The surface this antibody fragment covers is a mix of strand, loop and helix, with aromatic and other nonpolar side chains lying among charged ones. It belongs to a HicB family antitoxin from a type II toxin-antitoxin system in Planctomycetota.

Target sequence: MLAEAGRIASTYSYVVEPSEEAGGYFGRTLELPYVMGDGRTQEACIDSVREATICAIATMLERGESPPEGATSPRSEQVNIRLTAMERLRIDLEARRAGFRSVSDYIRTAALRGTD

Starting design: VH: EVQLVESGGGLVQPGGSLRLSCAASGLTSVFFQMSWVRQAPGKGLEWVSVFFGRHFPYNADSVKGRFTISRDNSKNTLYLQMNSLRAEDTAVYYCARMDYFEPQEVWGQGTTVTVSS VL: DIQMTQSPSSLSASVGDRVTITCRASQSIGNFLNWYQQKPGKAPKLLIYAANYLQSGVPSRFSGSGSGTDFTLTISSLQPEDFAIYYCQEFGYYPRGGTFGPGTKVDIK

Predicted starting complex, target first:
């Protein structure tokens, strides 16, 4: 159970946000957003949320529940779109504001928000 | 097993201050969220303040600048310092706790705050 | 800010009835919605988390469904102990407290 939970958790995406008010970092798991973590550094925060995620997945497996599919599972499908220059600029800016490293990651996340 | 007991409620005049306590027993060392949720007479539930883990307080806009949530780890106690109290702060104040890894919530019985002259 | 609404604000039902309560968010919150039951003079009790997961110890007659903006709590066969006020709460994408819906009162008869 723990070994399988660890394997599943390795496919999950973790969001880390700075807290200007508290002077540290807050983390949550995209696939299980009630699962949280925190830390004074980004690394400590990621470790905290990952550990909590492993525990959550292990609990689900013990109950016979199916954990969600990890967001970092291999991506085998591609969709091509065309954008105006202004659309591309706006999407680039929104991706940057949301803390994404690539436009592709932002577009995928935004398009899938609210599904499931 | 975690149990939560609130205290510190009472009658206070507008502009006054009050400090609520939430004593926890049976806590583990695992990270968790603790919060204050209030309910005005005849009204619904409203979150007031939340403390994530050991370091991260957040307050609702309606109480920001007036209320301060804090935690004393040596006493396993969560506090809500309420300053500049107004009549609309009159409510039952509940303390609640949720583990980061399991969505089991534990609530206290509530403590009543009445703000009136 | 996310606004939460609930429908109906109150209802009357008989023991054995199927009861359906809806909750609507002003913007998509995925499946990040909790349902609570509160009886007079008591603290709220978590029934359903993440839209459709039943909390431990909650009877199976309770179920949740929905995603995005529209969510439903269903009680398949109402029991005398189910007369209470039911609240939804979003716990969306923020590391903050979540907004509660205004509540739905379920009365006998």

Every structure here is a prediction, and every binding outcome is inferred from those predictions, with nothing measured. Residues are numbered sequentially along each chain. Each mutant is compared with the working design, the best so far, which is initially the starting design.

We begin with heavy-chain Phe56Val + Pro103Met. Neither original residue has contacts to report, because the starting design has no reliable placement on the target. The modelled interaction gets weaker. The mutant also lacks a dependable pose, so contacts cannot explain why, and it is dropped.

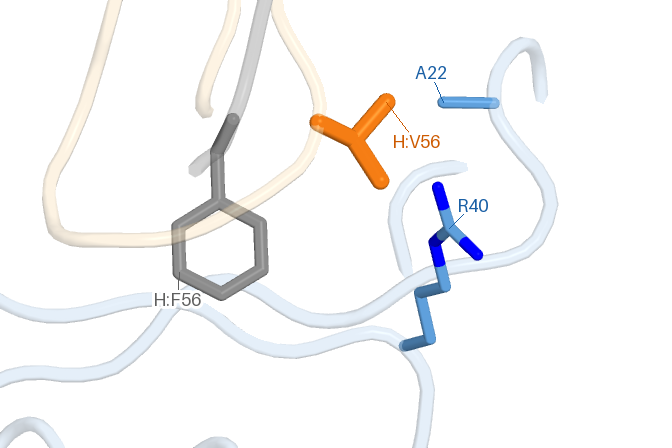
Heavy-chain Phe56Val near target Ala22 and Arg40, with the old binder laid onto the new pose, the old side chain in gray, the new one in orange and target residues in blue. Here and below, any dashes link polar atoms that lie close in one sampled model; some don't hold up in repeat predictions, and the text doesn't count them.

Heavy-chain Tyr100Ile + light-chain Tyr49Glu replaces two tyrosines with no established partners. The result is a weaker modelled interaction. Losing two rings may remove useful packing surface, but the placement remains too uncertain to tell.

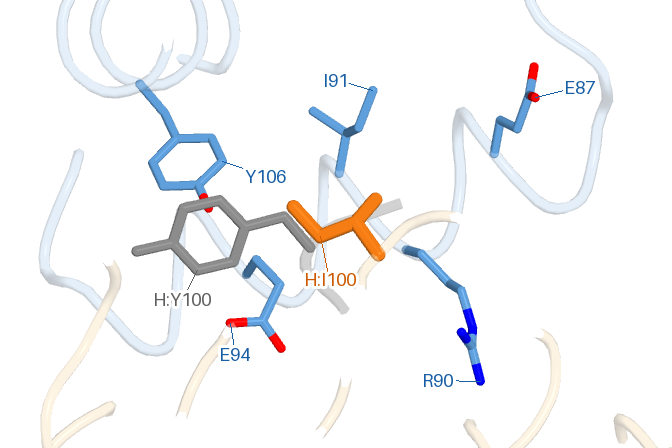
Heavy-chain Tyr100Ile with target Glu87, Arg90, Ile91, Glu94 and Tyr106, the old binder overlaid on the new pose.

Heavy-chain Pro103Val + light-chain Ser28Arg alters a loop in each chain, again without known contacts. It weakens the modelled interaction and yields no trustworthy pose to interpret.

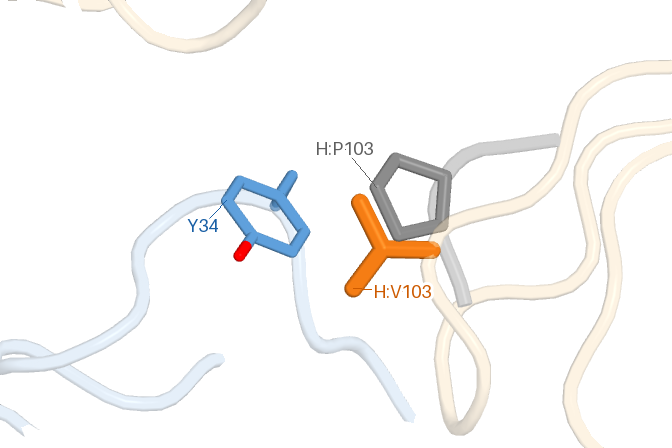
Heavy-chain Pro103Val beside target Tyr34.

Light-chain Phe32Lys + Tyr53Phe adds a charge and removes a hydroxyl at positions whose partners are unknown. The modelled interaction is weaker, and the docking stays unresolved. The starting design remains the working design.

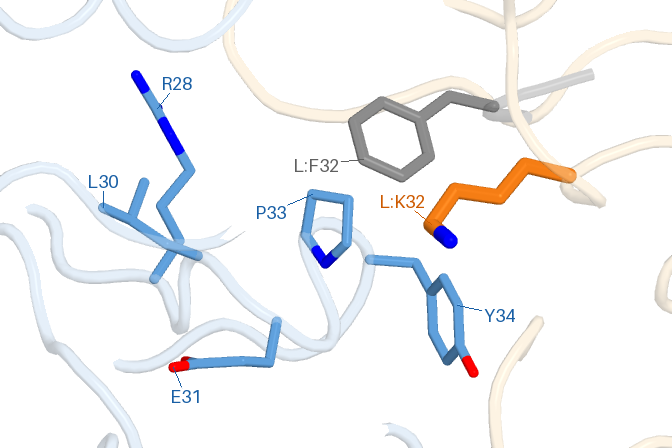
Light-chain Phe32Lys with target Arg28, Leu30, Glu31, Pro33 and Tyr34.

Heavy-chain Phe31His + light-chain Tyr94Pro exchanges two aromatics that have no defined contacts. The modelled interaction gets stronger, and a credible pose appears. Heavy-chain His31 hydrogen-bonds to the target's Glu51 and rests against it and Ala52, while light-chain Pro94 meets target Phe26. Histidine offers a polar partner that phenylalanine cannot, and proline may steady its loop. Either could be responsible, and both are kept.

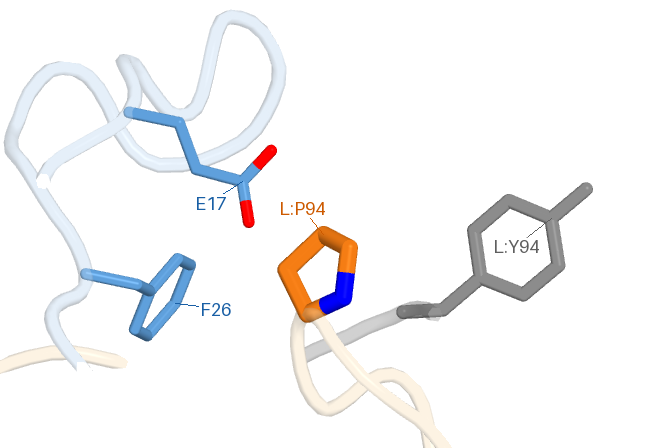
Light-chain Tyr94Pro with target Glu17 and Phe26, the old binder overlaid on the new pose.

In heavy-chain Phe101Val + light-chain Tyr93Leu, the phenylalanine starts against the target's Cys55 and Ala56, and the tyrosine only grazes its Arg28. The modelled interaction is essentially unchanged. Valine still reaches Cys55 and leucine still grazes Arg28, suggesting neither ring contributes much. The working design stays as it is.

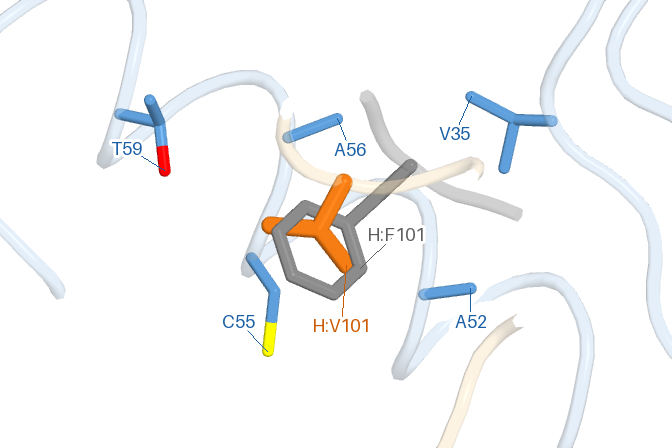
Heavy-chain Phe101Val with target Val35, Ala52, Cys55, Ala56 and Thr59.

Heavy-chain Phe52Met + light-chain Phe32Tyr changes one ring lying against target Phe26 and Met36 and another against target Pro33. This pair strengthens the modelled interaction and is carried forward. Methionine keeps both partners, perhaps fitting them better through its flexibility, and tyrosine adds target Arg28. Along the target's helix, heavy-chain His31 gains Cys55, heavy-chain Phe101 gains Thr59, and heavy-chain Glu102 forms a backbone hydrogen bond with Arg63. The benefit may come from the whole interface settling.

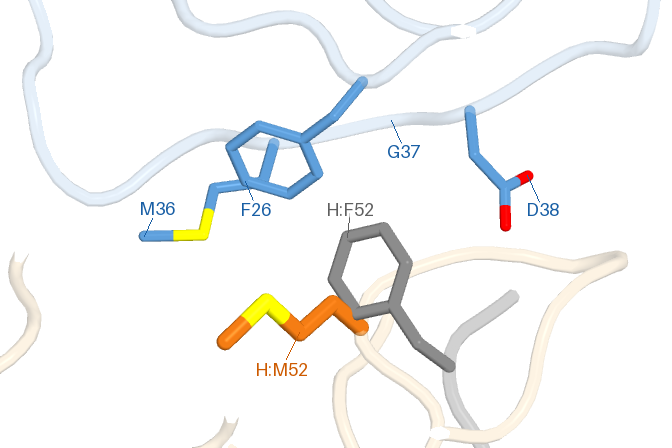
Heavy-chain Phe52Met with target Phe26, Met36, Gly37 and Asp38.

Next comes heavy-chain His55Ile + Phe101Val. The histidine touches target Asp38 and shares a backbone hydrogen bond with it, while the phenylalanine covers target Cys55, Ala56 and Thr59. The modelled interaction gets much stronger, and both substitutions stay. Isoleucine preserves its predecessor's contacts and adds target Gly39, whose lack of a side chain allows close approach. Valine retains only Cys55, and heavy-chain Glu102 trades its backbone bond to target Arg63 for packing. Valine's earlier neutral pairing hints that isoleucine matters more, though neither is tested alone.

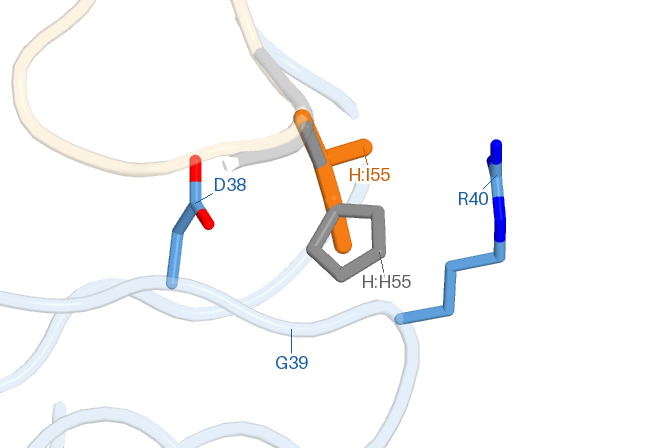
Heavy-chain His55Ile with target Asp38, Gly39 and Arg40.

Heavy-chain Gly53Glu + Asn59Ser involves two marginal contacts: the glycine brushes target Gly37 and Asp38, and the asparagine brushes target Glu21. A weaker modelled interaction rules the pair out. Glutamate makes a backbone hydrogen bond to Asp38, and serine has no lasting partner. Heavy-chain Arg54 gains a salt bridge to target Glu51, but heavy-chain Tyr100 loses target Tyr34. An added negative charge beside Asp38, or the loss of glycine's flexibility, may outweigh the new bonds.

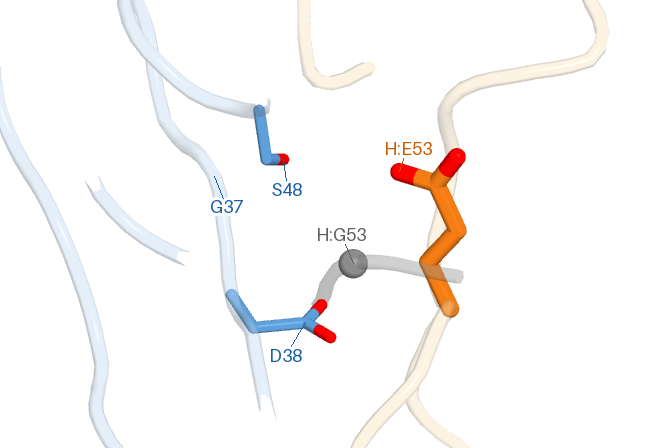
Heavy-chain Gly53Glu with target Gly37, Asp38 and Ser48.

Heavy-chain Phe56Leu + Glu102Val alters two well-connected residues. The phenylalanine spans target Ala22, Gly24, Asp38, Gly39 and Arg40, and the glutamate touches target Thr59 and forms a salt bridge with Arg63. The modelled interaction comes out stronger, making this the working design. Leucine sits against target Gly24, Phe26 and Asp38, preserving a backbone hydrogen bond to Asp38, and valine makes a backbone bond with Arg63. Heavy-chain Tyr58 switches its hydrogen bond from target Ser19 to Glu21. Leucine may fit the strands more snugly, and an exposed salt bridge can be worth little in water.

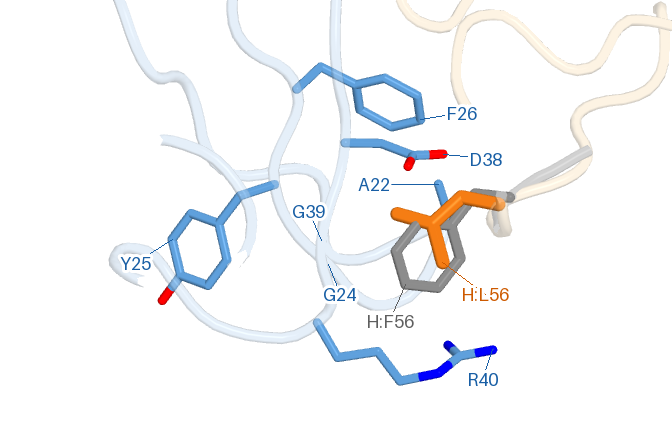
Heavy-chain Phe56Leu with target Ala22, Gly24, Tyr25, Phe26, Asp38, Gly39 and Arg40.

Heavy-chain His31Arg + light-chain Pro94Thr revisits the histidine, now against target Glu51, Ala52 and Cys55, and the proline, now against target Arg28. The modelled interaction weakens sharply, and the mutant is discarded. Arginine merely skims Cys55 and Thr59, and threonine hardly reaches Arg28. Light-chain Arg96 gains a salt bridge to target Glu21, but heavy-chain Leu56 loses target Phe26, and the hydrogen bonds from heavy-chain Tyr58 to Glu21 and Val102 to Arg63 disappear. The compact rings probably seat these loops better.

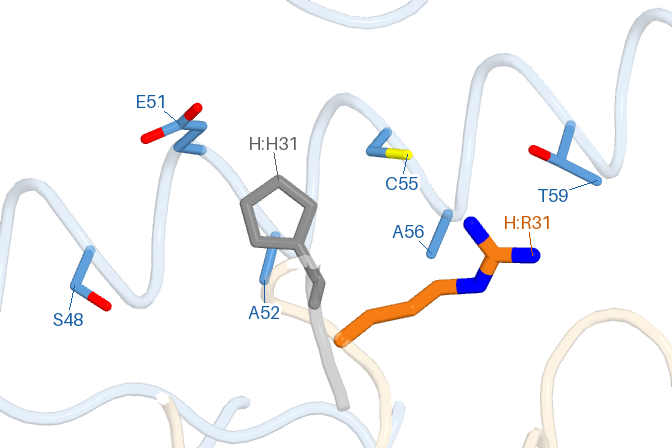
Heavy-chain His31Arg with target Ser48, Glu51, Ala52, Cys55, Ala56 and Thr59.

With heavy-chain Leu56His + Tyr100Trp, the leucine starts on target Gly24, Phe26 and Asp38, and the tyrosine on target Tyr34, Val35 and Met36. The modelled interaction gets far weaker, so neither is kept. Histidine hydrogen-bonds to Asp38 and touches Ala22 but leaves Gly24 and Phe26. Tryptophan shifts to Met36 and Gly37, and heavy-chain Met98 also loses target Tyr34. Extra polarity at one site and bulk at the other seem to pull the binder off both aromatics.

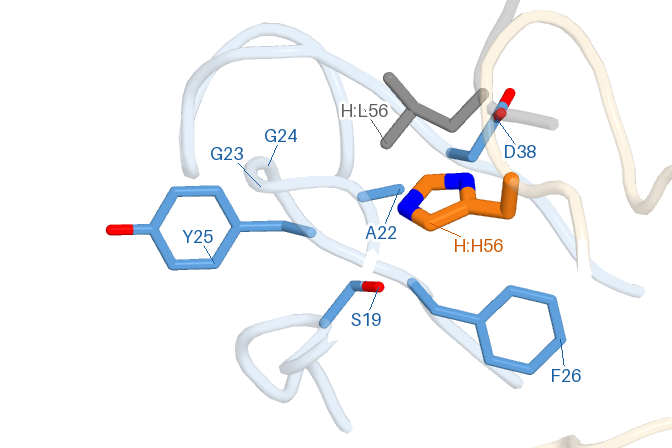
Heavy-chain Leu56His with target Ser19, Ala22, Gly23, Gly24, Tyr25, Phe26 and Asp38.

Heavy-chain Leu56Ile + light-chain Pro95Tyr changes that same leucine and a proline resting on target Ser19 and Phe26. Here the modelled interaction weakens, and the working design stands. Isoleucine keeps leucine's partners, while tyrosine spreads over target Glu17, Phe26, Gly27 and Arg28. However, heavy-chain Ile55, Tyr58 and Met98 lose their links to target Gly39, Glu21 and Tyr34, respectively. The larger ring may displace the binder, though isoleucine's different branching could contribute.

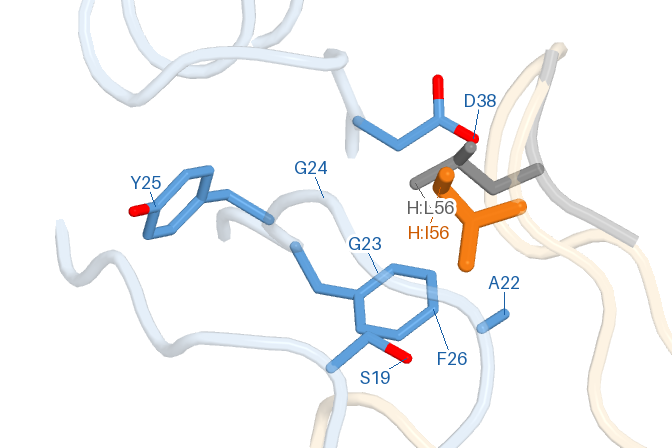
Heavy-chain Leu56Ile with target Ser19, Ala22, Gly23, Gly24, Tyr25, Phe26 and Asp38.

Heavy-chain Val102Phe + light-chain Gly92Leu enlarges a valine with a backbone bond to target Arg63 and a glycine that scarcely meets target Arg28. The modelled interaction holds about level, and the pair is not adopted. Phenylalanine keeps the Arg63 bond, and leucine gains a backbone hydrogen bond with Arg28. That gain may be offset as light-chain Asn31 and Ala50 leave target Pro33 and light-chain Pro95 leaves target Ser19.

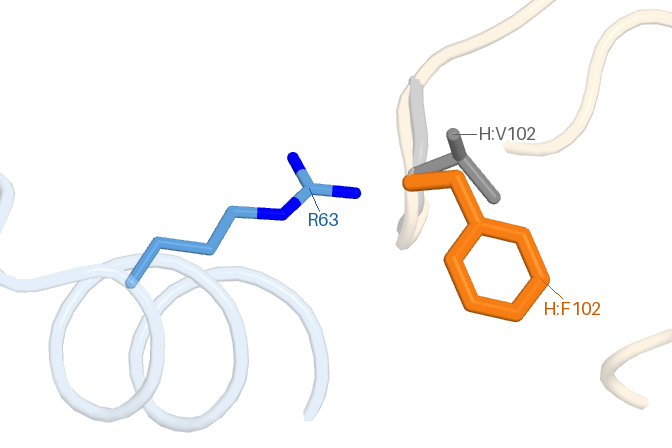
Heavy-chain Val102Phe beside target Arg63.

Heavy-chain Ile55Lys + Tyr100Leu replaces the isoleucine over target Gly39 and the tyrosine along target Tyr34, Val35 and Met36. A much weaker modelled interaction follows. Lysine keeps the backbone bond to target Asp38 and lies against it, but leaves Gly39 and forms no salt bridge. Leucine only skims tyrosine's three partners. Heavy-chain Lys64 loses its salt bridge to target Glu21, and heavy-chain Val102 its bond to target Arg63. Poorer packing is a likely cause, and the mutant is dropped.

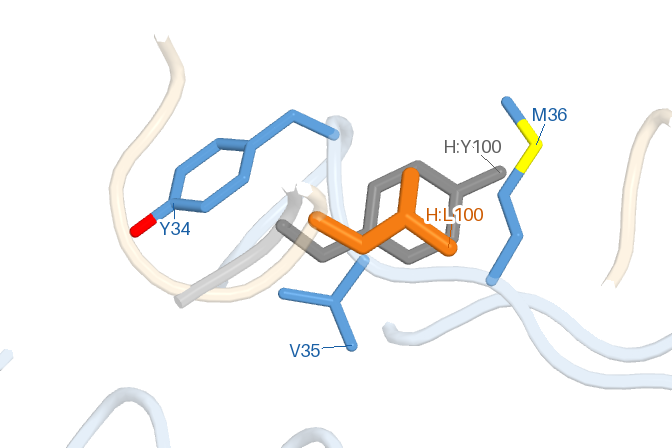
Heavy-chain Tyr100Leu with target Tyr34, Val35 and Met36.

The best design overall therefore carries heavy-chain Phe31His + Phe52Met + His55Ile + Phe56Leu + Phe101Val + Glu102Val and light-chain Phe32Tyr + Tyr94Pro. Its modelled interaction is far stronger than the starting design's, and its interface is confidently predicted.

Final design: VH: EVQLVESGGGLVQPGGSLRLSCAASGLTSVHFQMSWVRQAPGKGLEWVSVFMGRILPYNADSVKGRFTISRDNSKNTLYLQMNSLRAEDTAVYYCARMDYVVPQEVWGQGTTVTVSS VL: DIQMTQSPSSLSASVGDRVTITCRASQSIGNYLNWYQQKPGKAPKLLIYAANYLQSGVPSRFSGSGSGTDFTLTISSLQPEDFAIYYCQEFGYPPRGGTFGPGTKVDIK

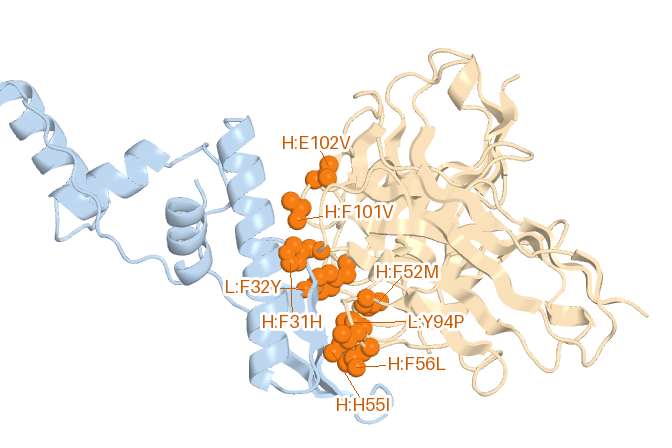
The whole final complex, with the target in pale blue, the binder in pale orange and side chains that differ from the start as orange spheres.

Since substitutions came in pairs, individual preferences remain inferences. On the target's strands, the predictions favor medium-sized nonpolar side chains: heavy-chain Met52, Ile55 and Leu56 covering Gly24, Phe26, Met36 and Gly39, with heavy-chain positions 54 to 56 making backbone hydrogen bonds to Asp38. Along target Tyr34 to Met36 they favor heavy-chain Tyr100, as every mutant replacing it fares worse. Against the helix they favor compact heavy-chain His31, valine suffices at 101, and 102 tolerates valine or phenylalanine. Light-chain Tyr32, Pro94 and Pro95 cover target Pro33, Arg28 and Phe26, while heavy-chain Arg54, Tyr58 and Lys64 supply polar partners for target Glu51 and Glu21.

The predictions argue against adding charge at heavy-chain positions 31, 53 or 55, putting histidine at 56, or replacing the two light-chain prolines. On this surface, they favor preserving close packing over trading it for another hydrogen bond or salt bridge.